Nanobody substitutions against a Gimesia DUF1573 protein

The surface this nanobody covers is built mostly from beta strands, with a few adjoining loops, and mixes hydrophobic side chains with charged ones. It belongs to a DUF1573 domain-containing protein from Gimesia, and the sequence shown may be a single domain of it.

Target: MVTSLDDADSETPHGGILTQILVSNHSSSLVRVVGFSARCSCIERLFDLPRVLAPGDEVALEVKIYLPLPEGGAPAIVFVEEGQTVWKRKVYFIQ

Starting nanobody: QVQLQESGGGLVQAGGSLRLSCAASGNTRRLDFMGWYRQAPGKEREFVAAIDSDGDIAYADSVKGRFTISRDNAKNTVYLQMNSLKPEDTAVYYCASLQQGYWGQGTQVTVSS

This is the structural model for those sequences.
């Protein structure tokens, strides 16, 4: 099972940056995004879990980012379930 | 070649607390990503919480704020502190090595109203 994640670069005029994490299901089986973890309060989750992805699906997980970010960026982790296995994928938000 | 053994389940009244433990044995060198699932009768298995070796943590929305996952790497043990328990938390709780797919046999948690 493979899941790819990248930063987005959207900004909002109200002091937070609206952006998204793209999660793509490149496997042949159904996967579910079951968890999301961020240590920094600078990252606000704007999506509900769980999210189900059929093979070939892609979902945008919306977040809001409040600057300034910690030195070296702010990590977030997306937890993805396939069958009886859960994978983690780290995403960094960098200024 | 990892064995996971849960303990700490039992019967508790609503509003009460329990602490589950999961001791790992065998070839534990590659255990990075550990967590808890639960399954109530007639329902699908539900993700509860996970913790990796760096200490990054995720919770299911239904338990966030009430449950705390932690780990003691020296003891190869993962814990789930469950506070403010509700009858809907009643389930068999399974410890898992999430990336490798090792599972314990489960421990029953029953929350009476």

All structures and binding effects here are predicted by computation, not measured in a laboratory. Residues are numbered sequentially along each chain, not by an antibody scheme. Each variant is built on and compared with the template, the best design so far.

At the start, the binder's CDR1 and CDR2 loops lie over the target's F79 and reach its basic R39, K88 and K90. CDR3 runs along the target's V86 and W87, while the framework meets its R32, V34, R45, E81 and Q84.

1. Problem: What follows from D to N at position 56 in CDR2 and Q to Y at position 99 in CDR3? Solution: The variant ranks level with the template, which stays. Neutral N56 loses the salt bridges to the target's R39 and K90 but still rests against its I77. Y99 keeps the contact with the target's W87 and adds K88. The effects may be small, or they may cancel.

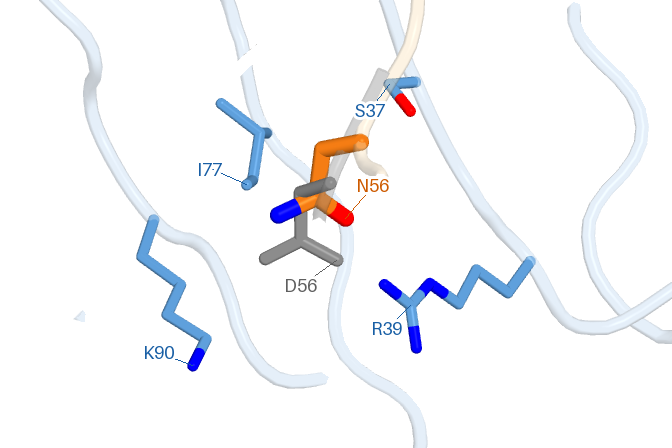
D to N at position 56 near the target's S37, R39, I77 and K90, with the old side chain gray, the new one orange and target residues blue. The close-ups each come from a single predicted structure, whose polar contacts are dashed; the description keeps to bonds found in a majority of the models.

2. Problem: How does D to E at position 56 fare with L to F at position 98 in CDR3? Solution: The prediction is essentially unchanged, and neither is kept. The longer E56 retains the target's R39 and I77, trading the K90 salt bridge for a hydrogen bond to S37. The binder's G55 gains a backbone hydrogen bond to R39. F98 still covers the target's V86 but loses the backbone pairing with it, a loss the gains may offset.

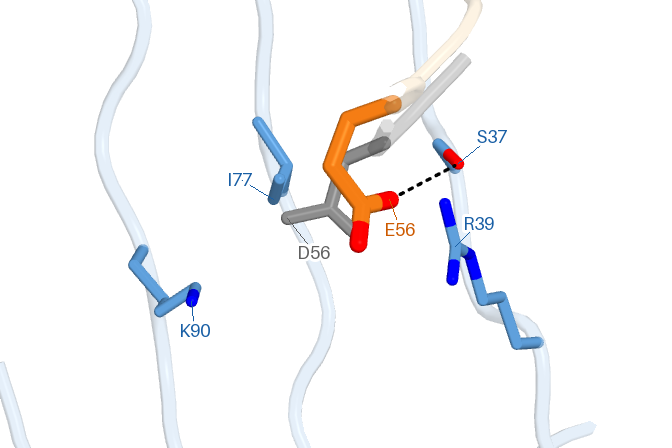
D to E at position 56, with the target's S37, R39, I77 and K90.

3. Problem: What is the effect of L to F at position 31 in CDR1 and Q to G at position 99? Solution: The variant ranks far higher and becomes the template. Neither residue at 31 has a lasting hold on the target, and G99 gives up the target's W87, only grazing T85 and V86. The contacts do not explain the gain; a change in loop shape is one possibility.

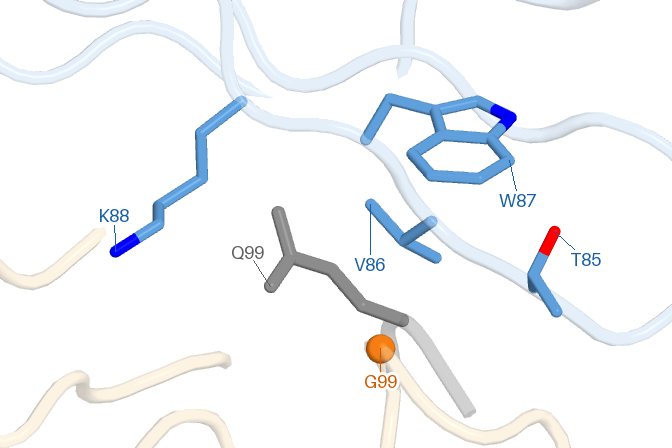
Q to G at position 99, with the target's T85, V86, W87 and K88.

4. Problem: How do G to R at position 55 in CDR2 and G to Q at position 101 in CDR3 compare with the template? Solution: They score far below it and are dropped. R55 brings a positive charge near the target's R39, though contact stays marginal. Q101 gains a hydrogen bond to the target's T85, but the binder's L98 and W103 lose theirs to the backbones of the target's V86 and Q84. A side chain at 101 may displace CDR3.

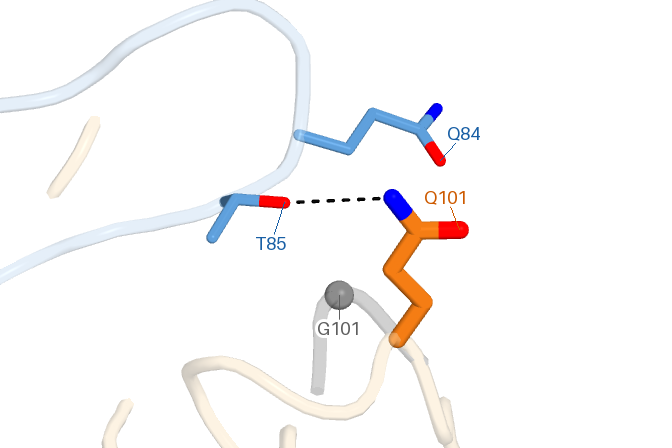
G to Q at position 101, with the target's Q84 and T85.

5. Problem: What happens with R to I at position 30 in CDR1 and G to P at position 99? Solution: Predicted affinity is far lower, so the template stands. Position 30 stays clear of the target. P99 meets the target's W87 and makes a backbone hydrogen bond to T85, yet the binder's L98 and W103 again lose their hydrogen bonds. Proline's rigid backbone may suit this loop poorly.

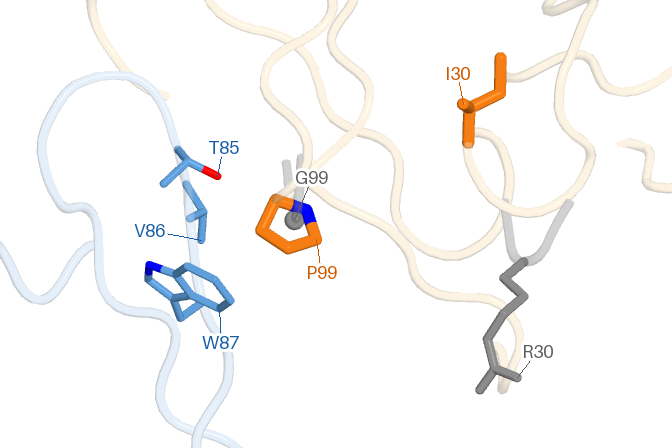
G to P at position 99 and R to I at position 30, with the target's T85, V86 and W87.

6. Problem: Where does a variant with G to D at position 55 and L to Y at position 98 rank? Solution: It comes out far behind in the prediction and is discarded. D55, like glycine, only skims the target's R39. Y98 still lies on the target's V86 but loses the backbone pairing, and the binder's W103 loses its hydrogen bond to the target's Q84. Phenylalanine was tolerated at 98 in variant 2, so ring size alone is an unlikely explanation.

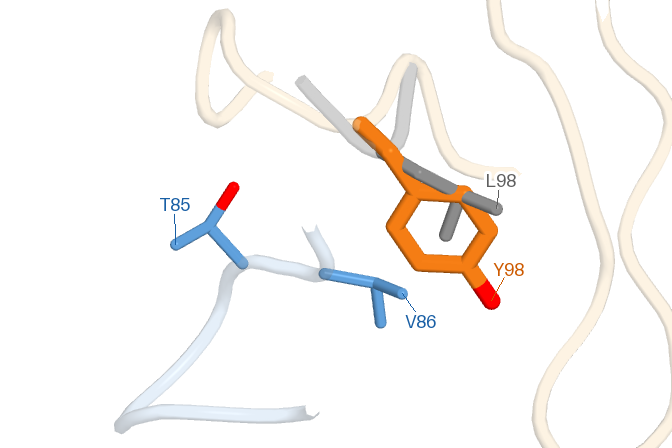
L to Y at position 98, with the target's T85 and V86.

7. Problem: What comes of D to W at position 52 in CDR2 with G to Q at position 101? Solution: The predicted effect is strongly negative, and neither is kept. The variant cannot be placed reliably on the target, so its contacts are unknown. D52 formed a salt bridge with the target's K88, which bulky, uncharged tryptophan cannot replace, but Q101 may also contribute.

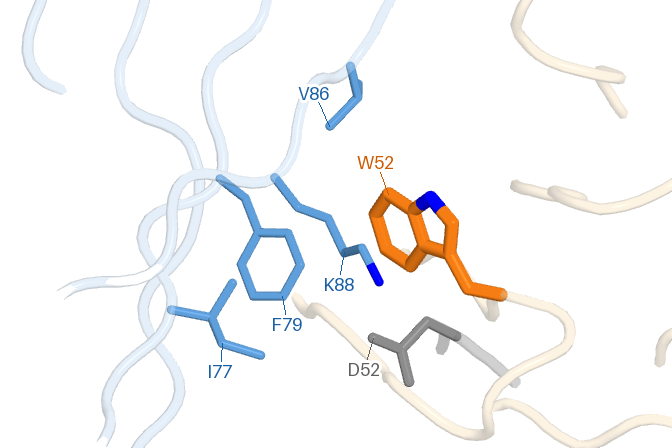
D to W at position 52, with the target's I77, F79, V86 and K88.

8. Problem: How does CDR1 respond to R to L at position 30 and F to I at position 31? Solution: The variant ranks far lower and is set aside. Neither position engages the target consistently, before or after, although the binder's A50 loses touch with the target's F79. Direct contacts explain little here, and these residues may instead shape the loop.

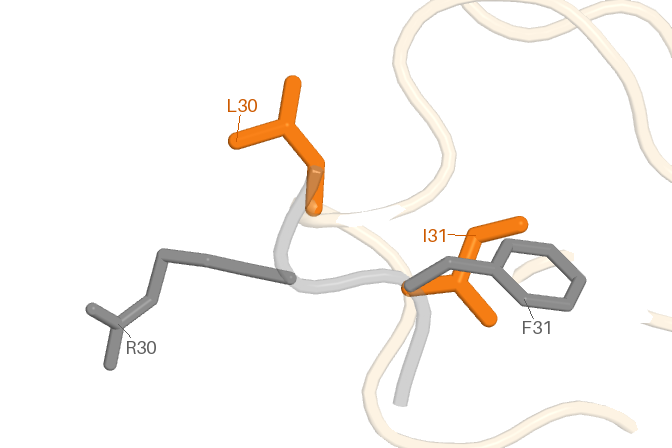
R to L at position 30 and F to I at position 31, with no target residue close enough to draw.

9. Problem: What results from F to L at position 33 in CDR1 and G to Y at position 101? Solution: The pair scores far below the template and is not adopted. The smaller L33 keeps the target's hydrophobic F79 and V86 but no longer reaches K88. Y101 leans against the target's Q84, while the binder's W103 exchanges its hydrogen bond there for simple packing, which could reflect crowding.

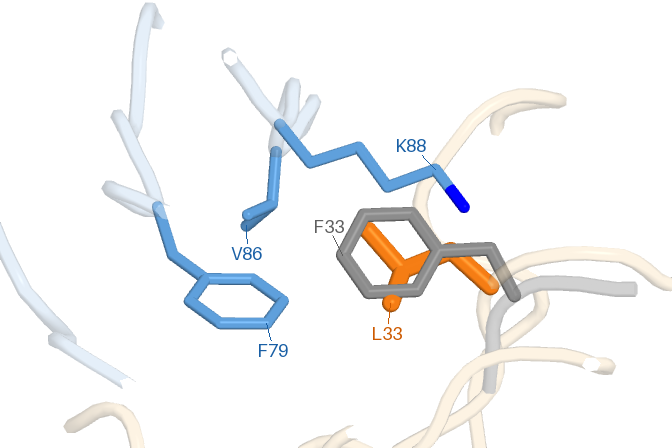
F to L at position 33, with the target's F79, V86 and K88.

10. Problem: What if F to L at position 33 is paired with G to D at position 55? Solution: This variant ranks higher and is the new template. L33 again covers the target's F79 and V86 and leaves K88, which now forms a salt bridge with the binder's D32. The binder's A50 loses its F79 contact. D55 hardly meets the target's R39, though its charge may suit that basic neighborhood. Both substitutions appeared in earlier losses, which casts suspicion on their partners there, Y98 and Y101.

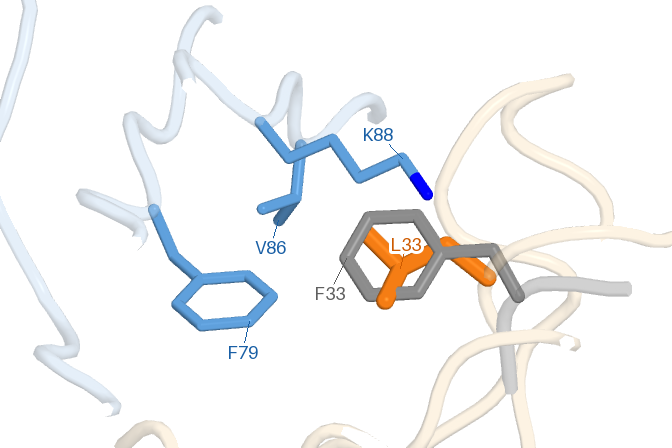
F to L at position 33 beside the target's F79, V86 and K88.

11. Problem: What do D to H at position 55 and G to S at position 101 do? Solution: Predicted affinity is lower, and the template remains. H55 gives up the negative charge and stays at the fringe of the target's R39. S101 gains packing and a hydrogen bond to the backbone of the target's Q84, and other packing increases too. These additions do not account for the drop; losing the charge or glycine's flexibility might.

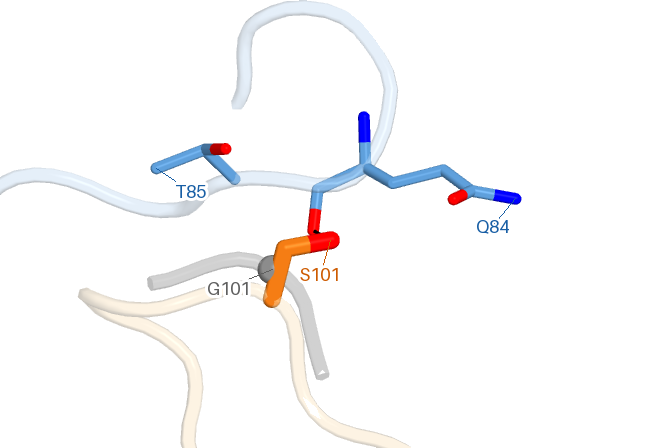
G to S at position 101, with the target's Q84 and T85.

12. Problem: How do two tyrosines fare, D to Y at position 56 and G to Y at position 101? Solution: They come out far behind in the prediction and are dropped. Y56 spreads over the target's S37, R39 and I77 without the R39 salt bridge. Y101 sits against the target's Q84 and hydrogen-bonds to T85. Meanwhile the binder's E44, R45 and W103 lose polar links to the target's R32, G83 and Q84, respectively, suggesting that the framework shifts.

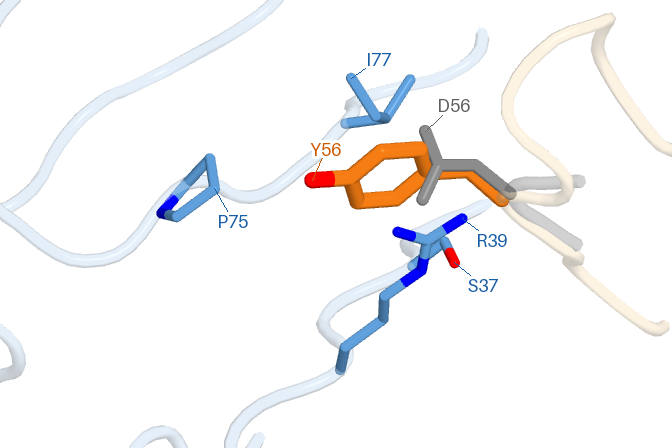
D to Y at position 56, with the target's S37, R39, P75 and I77.

13. Problem: What is predicted for D to M at position 52 with G to T at position 101? Solution: The variant ranks far lower, leaving the template unchanged. No dependable binding arrangement emerges. Methionine cannot supply the charge that D52 offered the target's K88, and threonine adds a branched side chain where glycine just brushed the target's Q84 and T85. Either could be responsible.

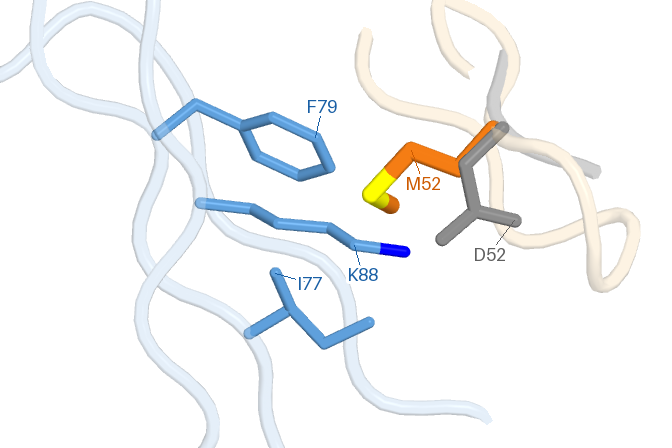
D to M at position 52, laid onto the earlier design's pose, with the target's I77, F79 and K88.

14. Problem: What follows from D to Y at position 32 in CDR1 and D to R at position 52? Solution: The predicted effect is strongly negative, and both are discarded. The variant's position on the target is again uncertain. Both aspartates formed salt bridges with the target's K88, so the lysine loses these partners and may be repelled by the arginine.

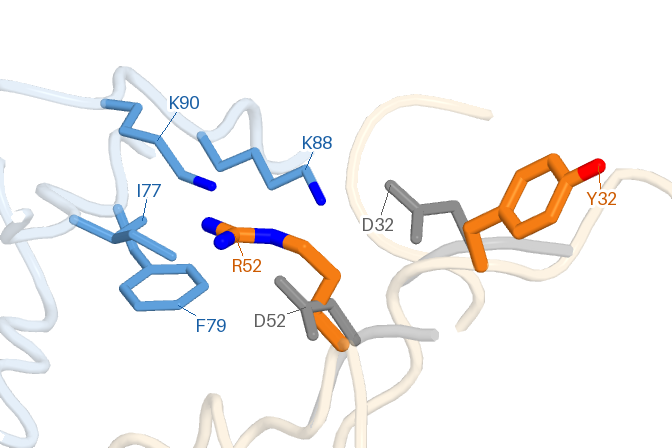
D to R at position 52 and D to Y at position 32, laid onto the earlier design's pose, with the target's I77, F79, K88 and K90.

15. Problem: How does D to P at position 55 perform with L to Q at position 98? Solution: It scores far below the template, which is retained. P55 gains a backbone hydrogen bond to the target's R39. Q98 still hydrogen-bonds to the backbone of the target's V86, but the backbone-to-backbone pairing is gone. The target's K88 swaps the binder's D32 for D54 and D56, and framework contacts with the target's E81 and G83 are lost. A rigid proline or a polar group against valine could drive this rearrangement.

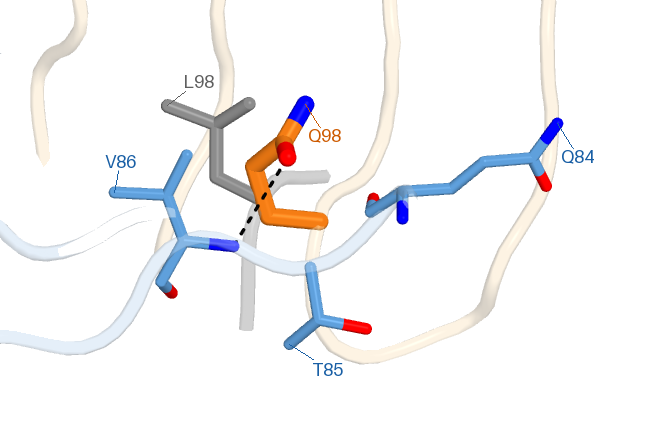
L to Q at position 98, with the target's Q84, T85 and V86.

16. Problem: What happens in CDR3 with G to Q at position 99 and Q to E at position 100? Solution: The variant comes out ahead in the prediction and becomes the template. The restored Q99 only brushes the target's T85, V86 and K88, and E100, like the glutamine before it, scarcely meets T85. No firm new contact explains the gain, although extra negative charge may complement K88 from a distance. Glycine at 99 is evidently dispensable in this setting.

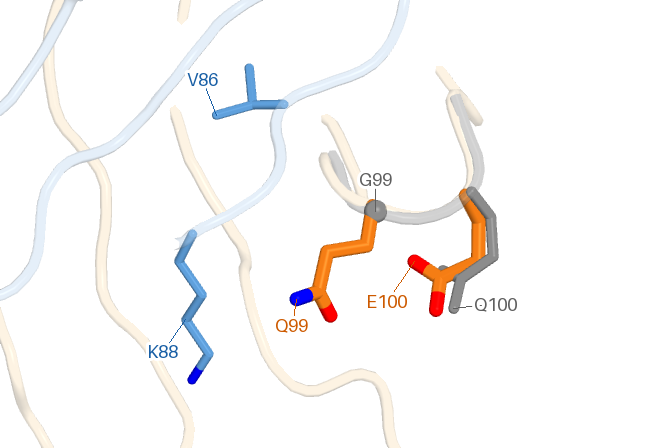
G to Q at position 99 and Q to E at position 100, with the target's V86 and K88.

17. Problem: What is the result of R to S at position 30 and L to F at position 33? Solution: The variant ranks lower, and neither is kept. Position 30 remains off the interface. F33 reaches the target's K88 again, and the binder's A50 and D61 gain contacts with the target's F79 and L49. However, the binder's D32 loses its K88 salt bridge and W103 its hydrogen bond to the target's Q84. The ring may compete with D32 for the lysine, although the two coexisted in the starting design.

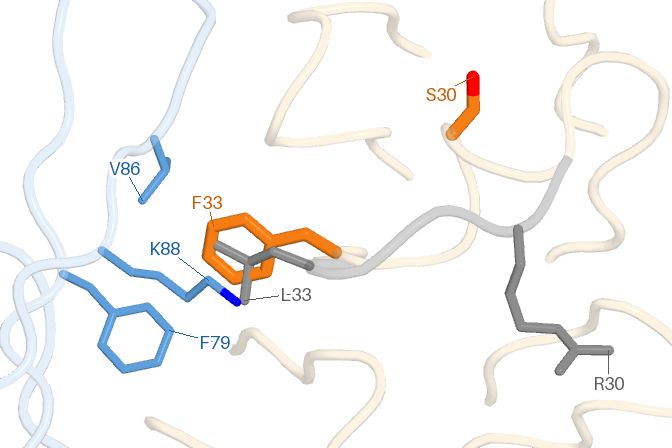
L to F at position 33 and R to S at position 30, with the target's F79, V86 and K88.

18. Problem: How does D to Y at position 32 fare with D to N at position 56? Solution: Predicted affinity is lower, and the template stands. Y32 loses the salt bridge to the target's K88 and finds no lasting replacement. N56 stays against the target's I77, but its R39 salt bridge becomes a hydrogen bond. Since N56 was tolerated in variant 1, position 32 is the likelier cause, though this is not isolated.

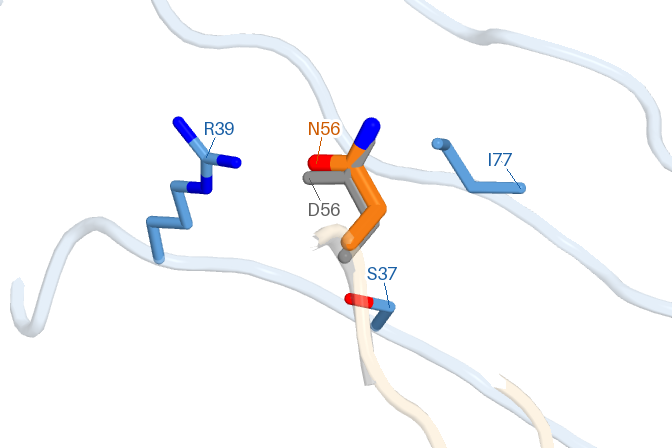
D to N at position 56, with the target's S37, R39 and I77.

The best design overall is variant 16, which ranks far higher than the start and has a confidently predicted interface. It carries L to F at position 31, F to L at position 33, G to D at position 55 and Q to E at position 100, with position 99 back at its original glutamine.

Final nanobody: QVQLQESGGGLVQAGGSLRLSCAASGNTRRFDLMGWYRQAPGKEREFVAAIDSDDDIAYADSVKGRFTISRDNAKNTVYLQMNSLKPEDTAVYYCASLQEGYWGQGTQVTVSS

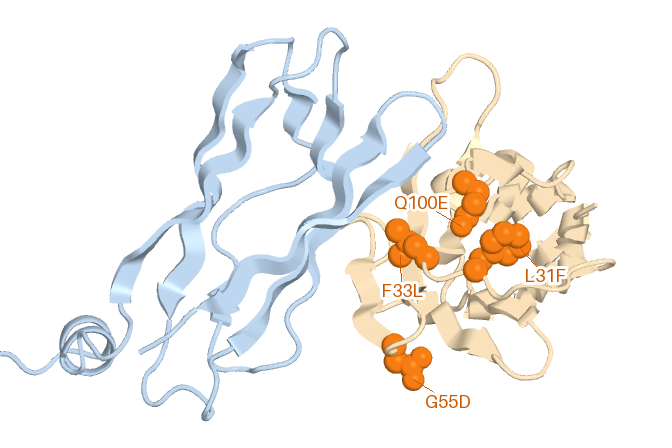
The final complex, with the target pale blue, the binder pale orange and side chains that differ from the start as orange spheres.

The predictions favor acidic side chains facing this target's basic residues: the binder's D32 and D52 at K88, and D56 at R39, where glutamate or asparagine can be tolerated. They favor moderate hydrophobic side chains over the target's F79 and V86, supplied by the binder's L33, A58 and L98, with L98 also pairing with the V86 backbone. The framework completes the interface: the binder's Y37 hydrogen-bonds to the target's E81, its F47 covers V34, its E44 and D61 pair with R32 and R45, and its W103 hydrogen-bonds to the Q84 backbone. With little or no direct contact, the binder's R30, F31, D55 and E100 also belong to the favored combination.

Because substitutions came in pairs, individual causes remain inferences. Even so, every variant replacing D52 or G101 ranks lower, so the predictions favor keeping that charge and that glycine. They also argue against polar side chains at 98, proline at 55 or 99, and new contacts gained at the cost of the hydrogen bonds along the target's Q84 to V86 backbone.